# Nanobody swaps at the surface of an archaeal TATA-box-binding protein

The target was the TATA-box-binding protein of a Thermoplasmatales archaeon, from a family that recognizes promoter DNA. The site combined a strand surface of aliphatic and polar side chains with neighbouring loops.

Target sequence: MVDIELENVVVSAHLLEEVNLKEISQAIPDSKYDPDEFPGVSMLLDYPRVAVIILTSGKVVCTGAKSLEEAKDAIGILIKRLKEHGFKVNESPKINVQNVVASANLGKEIDFEKVKKNVGEKVEYIPEEFPGLIYKHPNTTVLLFKSGKIVCTGGISEKEVKESIEKVVMEIS

Starting nanobody: EVQLVESGGGLVQAGGSLRLSCVASGILIMNDTMAWYRQPPGNERDWVATIIERVEDYADSVKGRFTVSRDNAKNTLYLQMNSLEPEDTATYYCWDFDAKIWGQGTLVTVSS

Co-folded model of the target and the binder:
Amino acid sequence: MVDIELENVVVSAHLLEEVNLKEISQAIPDSKYDPDEFPGVSMLLDYPRVAVIILTSGKVVCTGAKSLEEAKDAIGILIKRLKEHGFKVNESPKINVQNVVASANLGKEIDFEKVKKNVGEKVEYIPEEFPGLIYKHPNTTVLLFKSGKIVCTGGISEKEVKESIEKVVMEIS
Amino acid sequence: EVQLVESGGGLVQAGGSLRLSCVASGILIMNDTMAWYRQPPGNERDWVATIIERVEDYADSVKGRFTVSRDNAKNTLYLQMNSLEPEDTATYYCWDFDAKIWGQGTLVTVSS
Repeated sequence: MVDIELENVVVSAHLLEEVNLKEISQAIPDSKYDPDEFPGVSMLLDYPRVAVIILTSGKVVCTGAKSLEEAKDAIGILIKRLKEHGFKVNESPKINVQNVVASANLGKEIDFEKVKKNVGEKVEYIPEEFPGLIYKHPNTTVLLFKSGKIVCTGGISEKEVKESIEKVVMEIS
Repeated sequence: EVQLVESGGGLVQAGGSLRLSCVASGILIMNDTMAWYRQPPGNERDWVATIIERVEDYADSVKGRFTVSRDNAKNTLYLQMNSLEPEDTATYYCWDFDAKIWGQGTLVTVSS
């Protein structure tokens, strides 16, 4: 049994049908809009503490939340702000989970050579590209570090990433 | 060393298709915000498409014709370009917003 922590939940929602990024950035204090660098309006919310990006399509991406509930709260806050500044906003958007990242720590070092010998086809180790061992699953990627740190990314639910970590821990023990 | 290397450019007739690849080495791009830009001859570099996680965004001039995608297993970003027009002639660059690195570019020439 290993303690698993959620590190990041990324969601998207289609909030705007008519998009003028310059007007949005001018209306919302502390937003950033530099279309030469990035063609989206970015802002940082303080509660919950998340980053939000508004795209030219009218979709928004929210990253940095520690749970789906937190991400949903942030979308609600953004909707309220956009409405307060006179923008037409979808008030009941479908919220799509784009990524869930979780981590765990074995509390001991991971012997990459033993892992490669035991599960070979499921793992890649190319230290010139990445210092960790890359454990491929159909829907998630699990990263193993020599320190015993484990990170699972690419999932769309908490259950999926937790199960991926648990399976890998079982297979390498 | 961290690198992005584009490939797949070349000469194509109007109406044709090409798929560009951007292979990353020295980093994993699986969670990075990535983009394609292009520089027409004698002009400034223009934004083409962005991918944030699984969310795609496109410049109006390419919407419906181009598709950005990512294959995390191959550590590769793609740009599928369909219904190419002479105005799409440019050197295409991939950009990793998180790592702040450009690729070296791949030339696409669309003849009428």

Residues are numbered sequentially along each chain, not by an antibody scheme. The nanobody's CDR2 lay across the target strands, flanked by CDR1, while CDR3 and the framework met the loop around target F38. All structures and binding effects were computed, not measured. Each candidate was compared with the template, the best design up to that point.

## CDR2 on the strands

V55→D, in CDR2, ranked far lower than the starting template. Valine had packed against target V61 and Q98, and with aspartate no reliable pose was predicted. Burying a carboxylate against target V61 was probably costly.

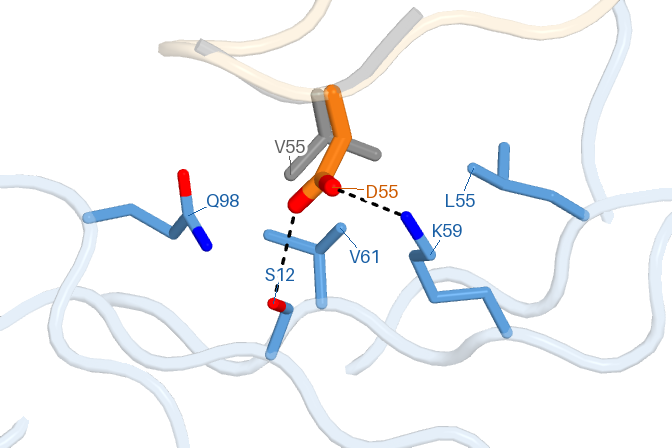
V55→D beside target L55, K59, V61 and Q98, with the old side chain gray, the new one orange and target residues blue. These views use one predicted model apiece and draw its polar contacts as dashes; the discussion ignores those that don't recur across predictions.

E53→R, also in CDR2, underperformed heavily in silico. Glutamate had rested on target V10 and N99 and hydrogen-bonded to the latter. The arginine candidate could not be placed with confidence, suggesting that a long cationic side chain suited this patch poorly.

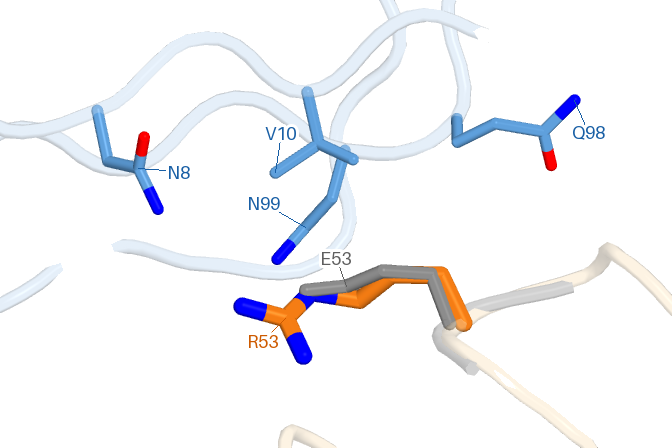
E53→R with target N8, V10, Q98 and N99.

The CDR2 swap E56→D ranked higher and became the template. Glutamate had only grazed target K59, whereas aspartate formed a salt bridge with it and added a hydrogen bond through its own backbone. The shorter side chain apparently positioned the same charge better.

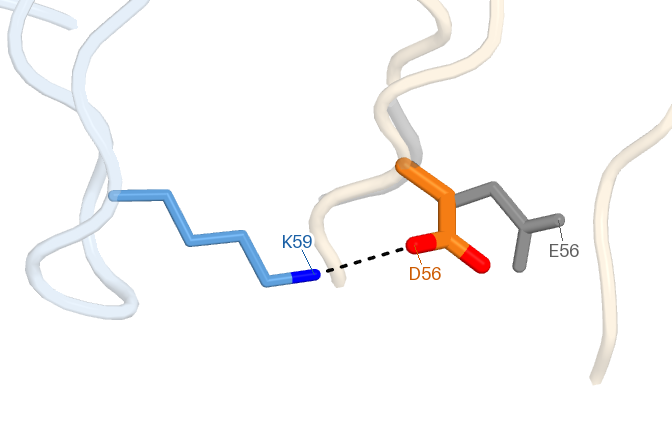
E56→D next to target K59.

## The F38 loop and the CDR1 edge

With T50→A, in CDR2, the candidate ranked far lower. Threonine had scarcely reached target F38 and P39, and alanine packed on both. Binder Y37 and I52 also gained contacts with this loop, while binder D57 lost its packing on target T56. The smaller residue may have let the interface settle into a less favorable arrangement.

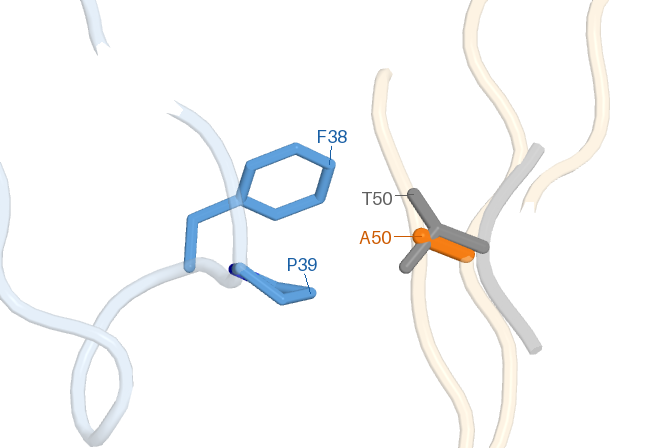
T50→A with target F38 and P39.

F97→L, in CDR3, also underperformed by a wide margin in silico. Phenylalanine had covered target F38 and P39, but leucine reached only F38, which binder T50 now touched too. A flat ring probably matched the target's aromatic side chain better.

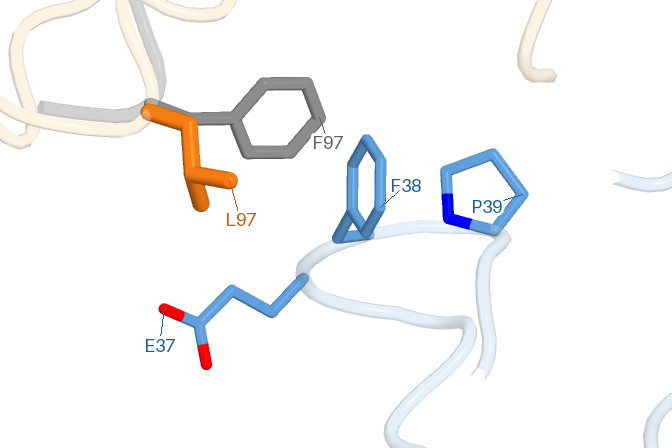
F97→L with target E37, F38 and P39.

The paired swaps I27→V/F97→Y outperformed the template in silico, and both were carried forward. In CDR1, a marginal contact with target E129 disappeared with valine. Tyrosine kept a ring on target F38 but no longer packed on P39, and binder T33 lost its contact with F38. These losses did not explain the gain, and neither swap could be credited alone.

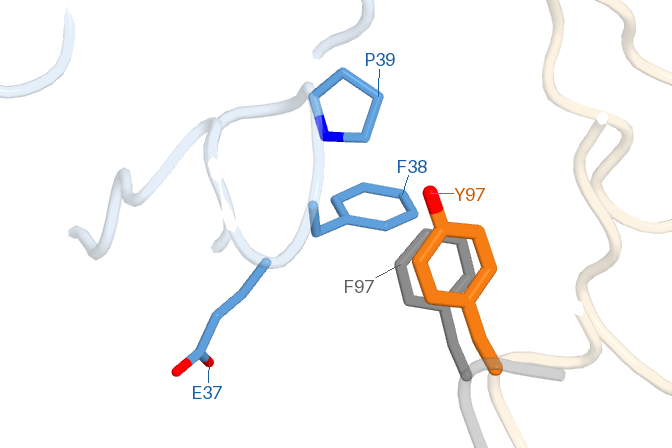
F97→Y with target E37, F38 and P39.

## From the T56 loop across the site

G26→K/D57→V ranked far lower. No dependable pose emerged. G26, in CDR1, had merely brushed target E129. D57, in CDR2, had packed on target L55 and T56 and hydrogen-bonded to the backbones and side chains of target T56 and S57. Valine's side chain cannot make such bonds, a plausible cause, although the lysine may have contributed.

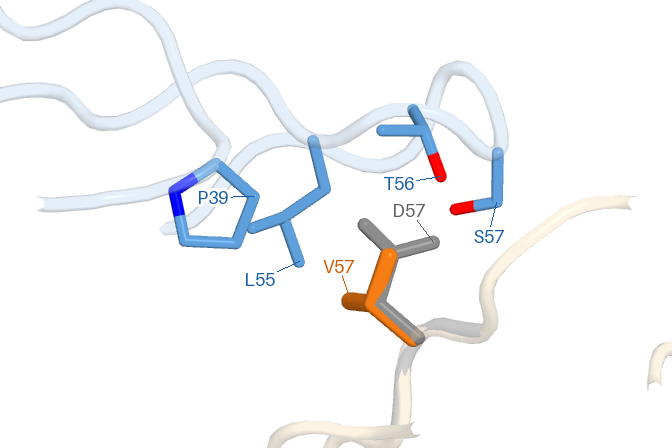
D57→V, laid onto the earlier design's pose, with target P39, L55, T56 and S57.

E53→W ranked about level with the template and was not kept. Glutamate in this template lay against target Q98 and N99; tryptophan also covered V10, and the backbone of binder R54 gained a hydrogen bond to target Q98. Hydrogen bonds from binder N31 to target N99 and from binder Y58 to target T56 were lost, perhaps offsetting the extra packing.

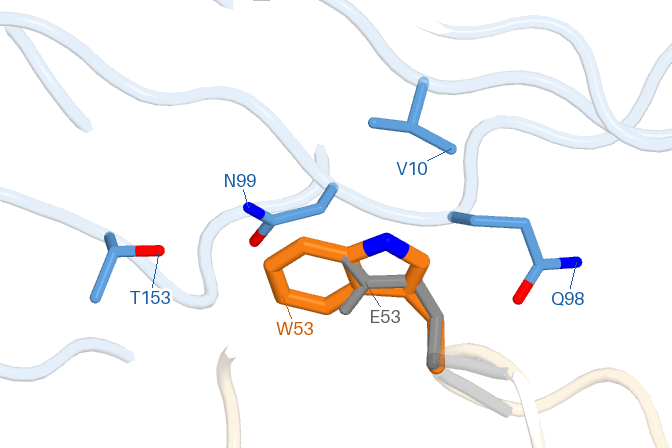
E53→W with target V10, Q98, N99 and T153.

Y97→I underperformed sharply in silico. Isoleucine still touched target F38, and binder K100 gained a salt bridge with target E37, but binder L28 left target I134 and the Y58 bond to target T56 was lost. As with leucine, an aliphatic side chain seemed a poor substitute for the ring.

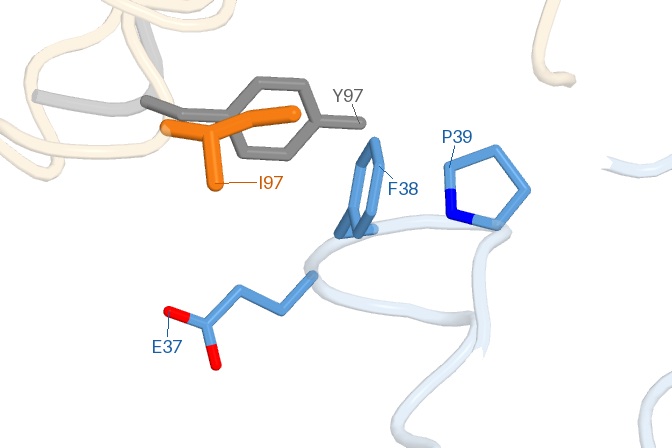
Y97→I with target E37, F38 and P39.

R54→D, in CDR2, ranked lower. Arginine had hydrogen-bonded to the backbones of target Q98 and G154, whereas aspartate bonded only to Q98, through its own main chain. Binder N31 also lost its bond to target N99. Aspartate likely lacked the reach and the donor groups to engage the target backbone.

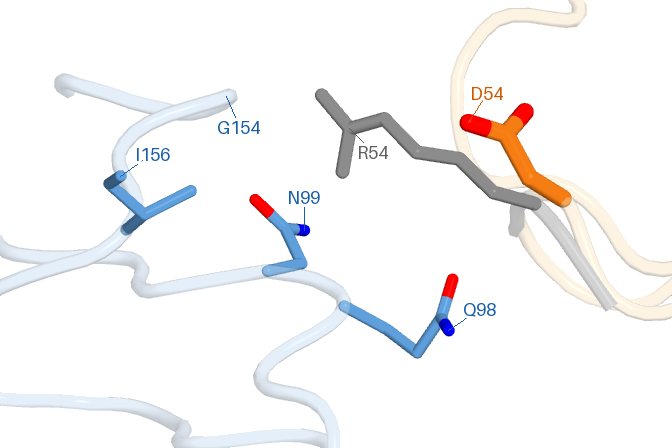
R54→D with target Q98, N99, G154 and I156.

The template also outperformed T50→S in silico, though the deficit was smaller than with alanine. Serine packed on target F38, which threonine had hardly touched, and binder T33 and I52 joined it there. Both smaller residues thus added contacts yet ranked lower, suggesting that threonine's branched shape supported the local geometry.

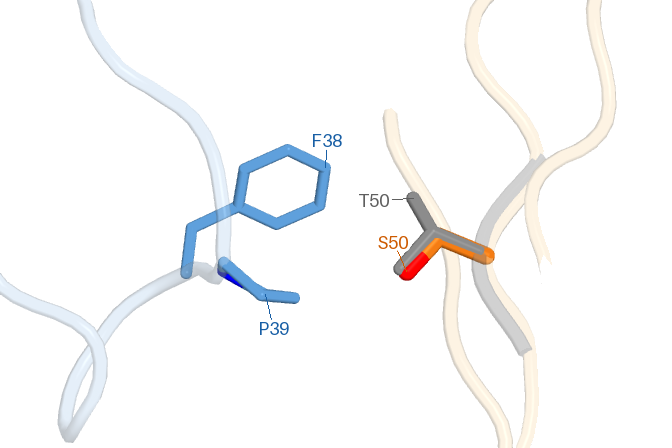
T50→S with target F38 and P39.

## The central strands and adjoining loop

E53→Y ranked higher and replaced the template. Tyrosine kept glutamate's packing on target Q98 and N99 and extended it to V10, while the backbone of binder R54 gained a hydrogen bond to target Q98. Tryptophan had made the same gains, but tyrosine preserved the bonds from binder N31 and Y58. The smaller ring may have fitted without disturbing its surroundings.

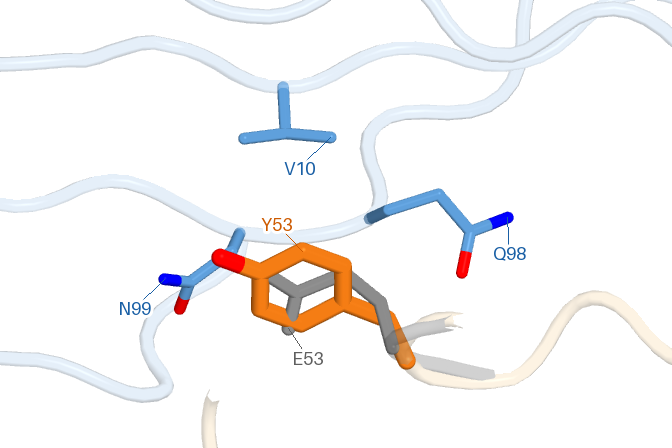
E53→Y with target V10, Q98 and N99.

A further swap there, Y53→L, underperformed in silico. Leucine touched the same target residues, V10, Q98 and N99, so the contacts alone did not account for the drop. Tyrosine's flat face or hydroxyl may have suited the two amides better.

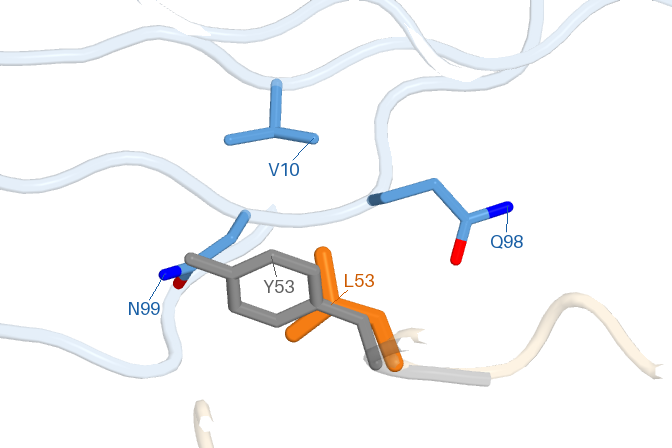
Y53→L with target V10, Q98 and N99.

R54→F ranked far below the template. The hydrogen bond from the binder's main chain to target Q98 survived, but arginine's bond to the Q98 backbone did not, and framework W47 lost its packing on target T56. Together with the aspartate result, this suggested a need for a long hydrogen-bond donor.

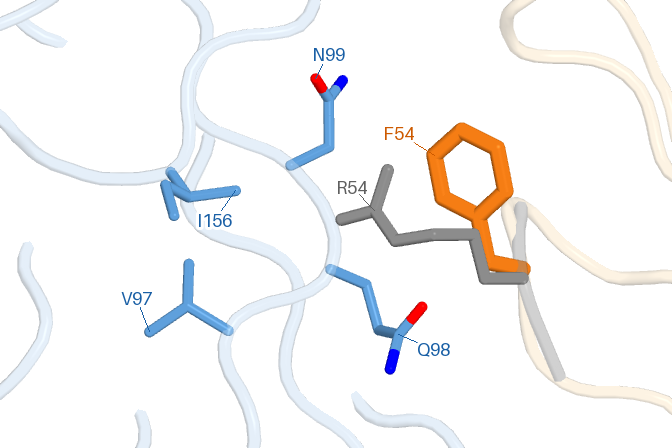
R54→F with target V97, Q98, N99 and I156.

For I52→L, in CDR2, the ranking was also lower. Isoleucine had packed on target I53, L55 and V61, and leucine lost L55. Moving the side-chain branch probably loosened the fit to this hydrophobic patch.

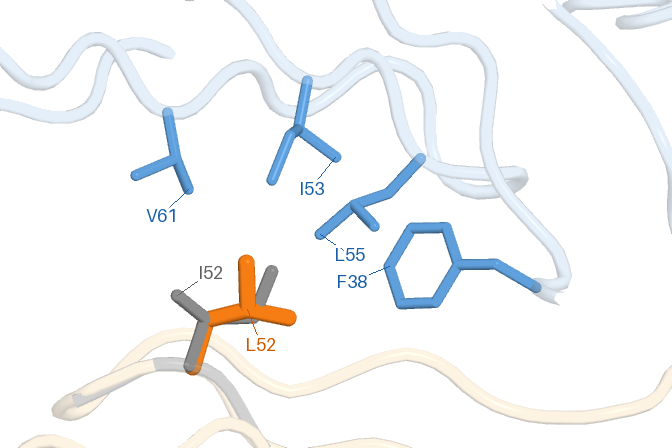
I52→L with target F38, I53, L55 and V61.

Y97→R underperformed in silico, though less severely than isoleucine had. Arginine stayed on target F38 and added a hydrogen bond to target S42. Its planar guanidinium group may have partly mimicked the ring, without fully replacing it.

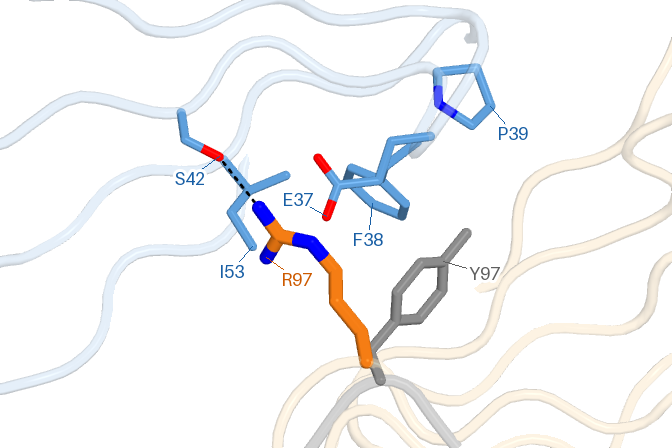
Y97→R with target E37, F38, P39, S42 and I53.

## The resulting interface

The best design carried I27→V/E53→Y/E56→D/F97→Y. It ranked far higher than the starting nanobody, and its interface was predicted with confidence.

Final nanobody: EVQLVESGGGLVQAGGSLRLSCVASGVLIMNDTMAWYRQPPGNERDWVATIIYRVDDYADSVKGRFTVSRDNAKNTLYLQMNSLEPEDTATYYCWDYDAKIWGQGTLVTVSS

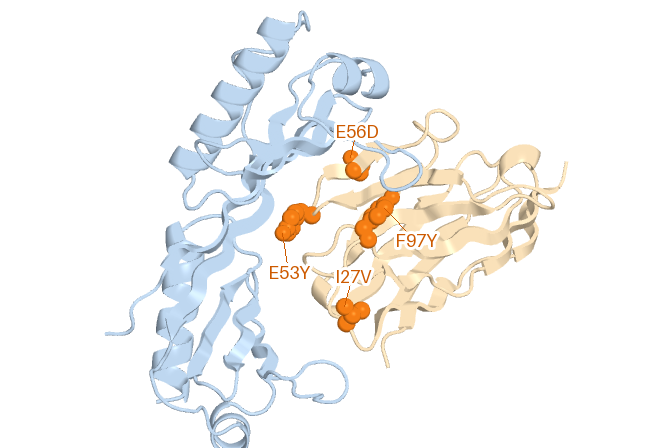
The final complex, with the target pale blue, the binder pale orange and side chains that differ from the start as orange spheres.

The predictions favored an interface carried mainly by CDR2. Binder I52 and V55 supplied branched hydrophobic side chains for the patch around target V61, and Y53 laid a ring over target V10, Q98 and N99. Binder R54 bonded to the target Q98 backbone, D56 paired with target K59, and D57 bonded to target T56 and S57, although it was never swapped alone. At target F38, the predictions favored an aromatic ring at binder position 97, with threonine retained at 50.

They disfavored aspartate at binder position 55, arginine or leucine in place of Y53, leucine at 52, smaller residues at 50, non-aromatic residues at 97, and aspartate or phenylalanine at 54. Added contacts alone did not signal stronger predicted binding; side-chain shape and well-placed polar groups appeared to matter more.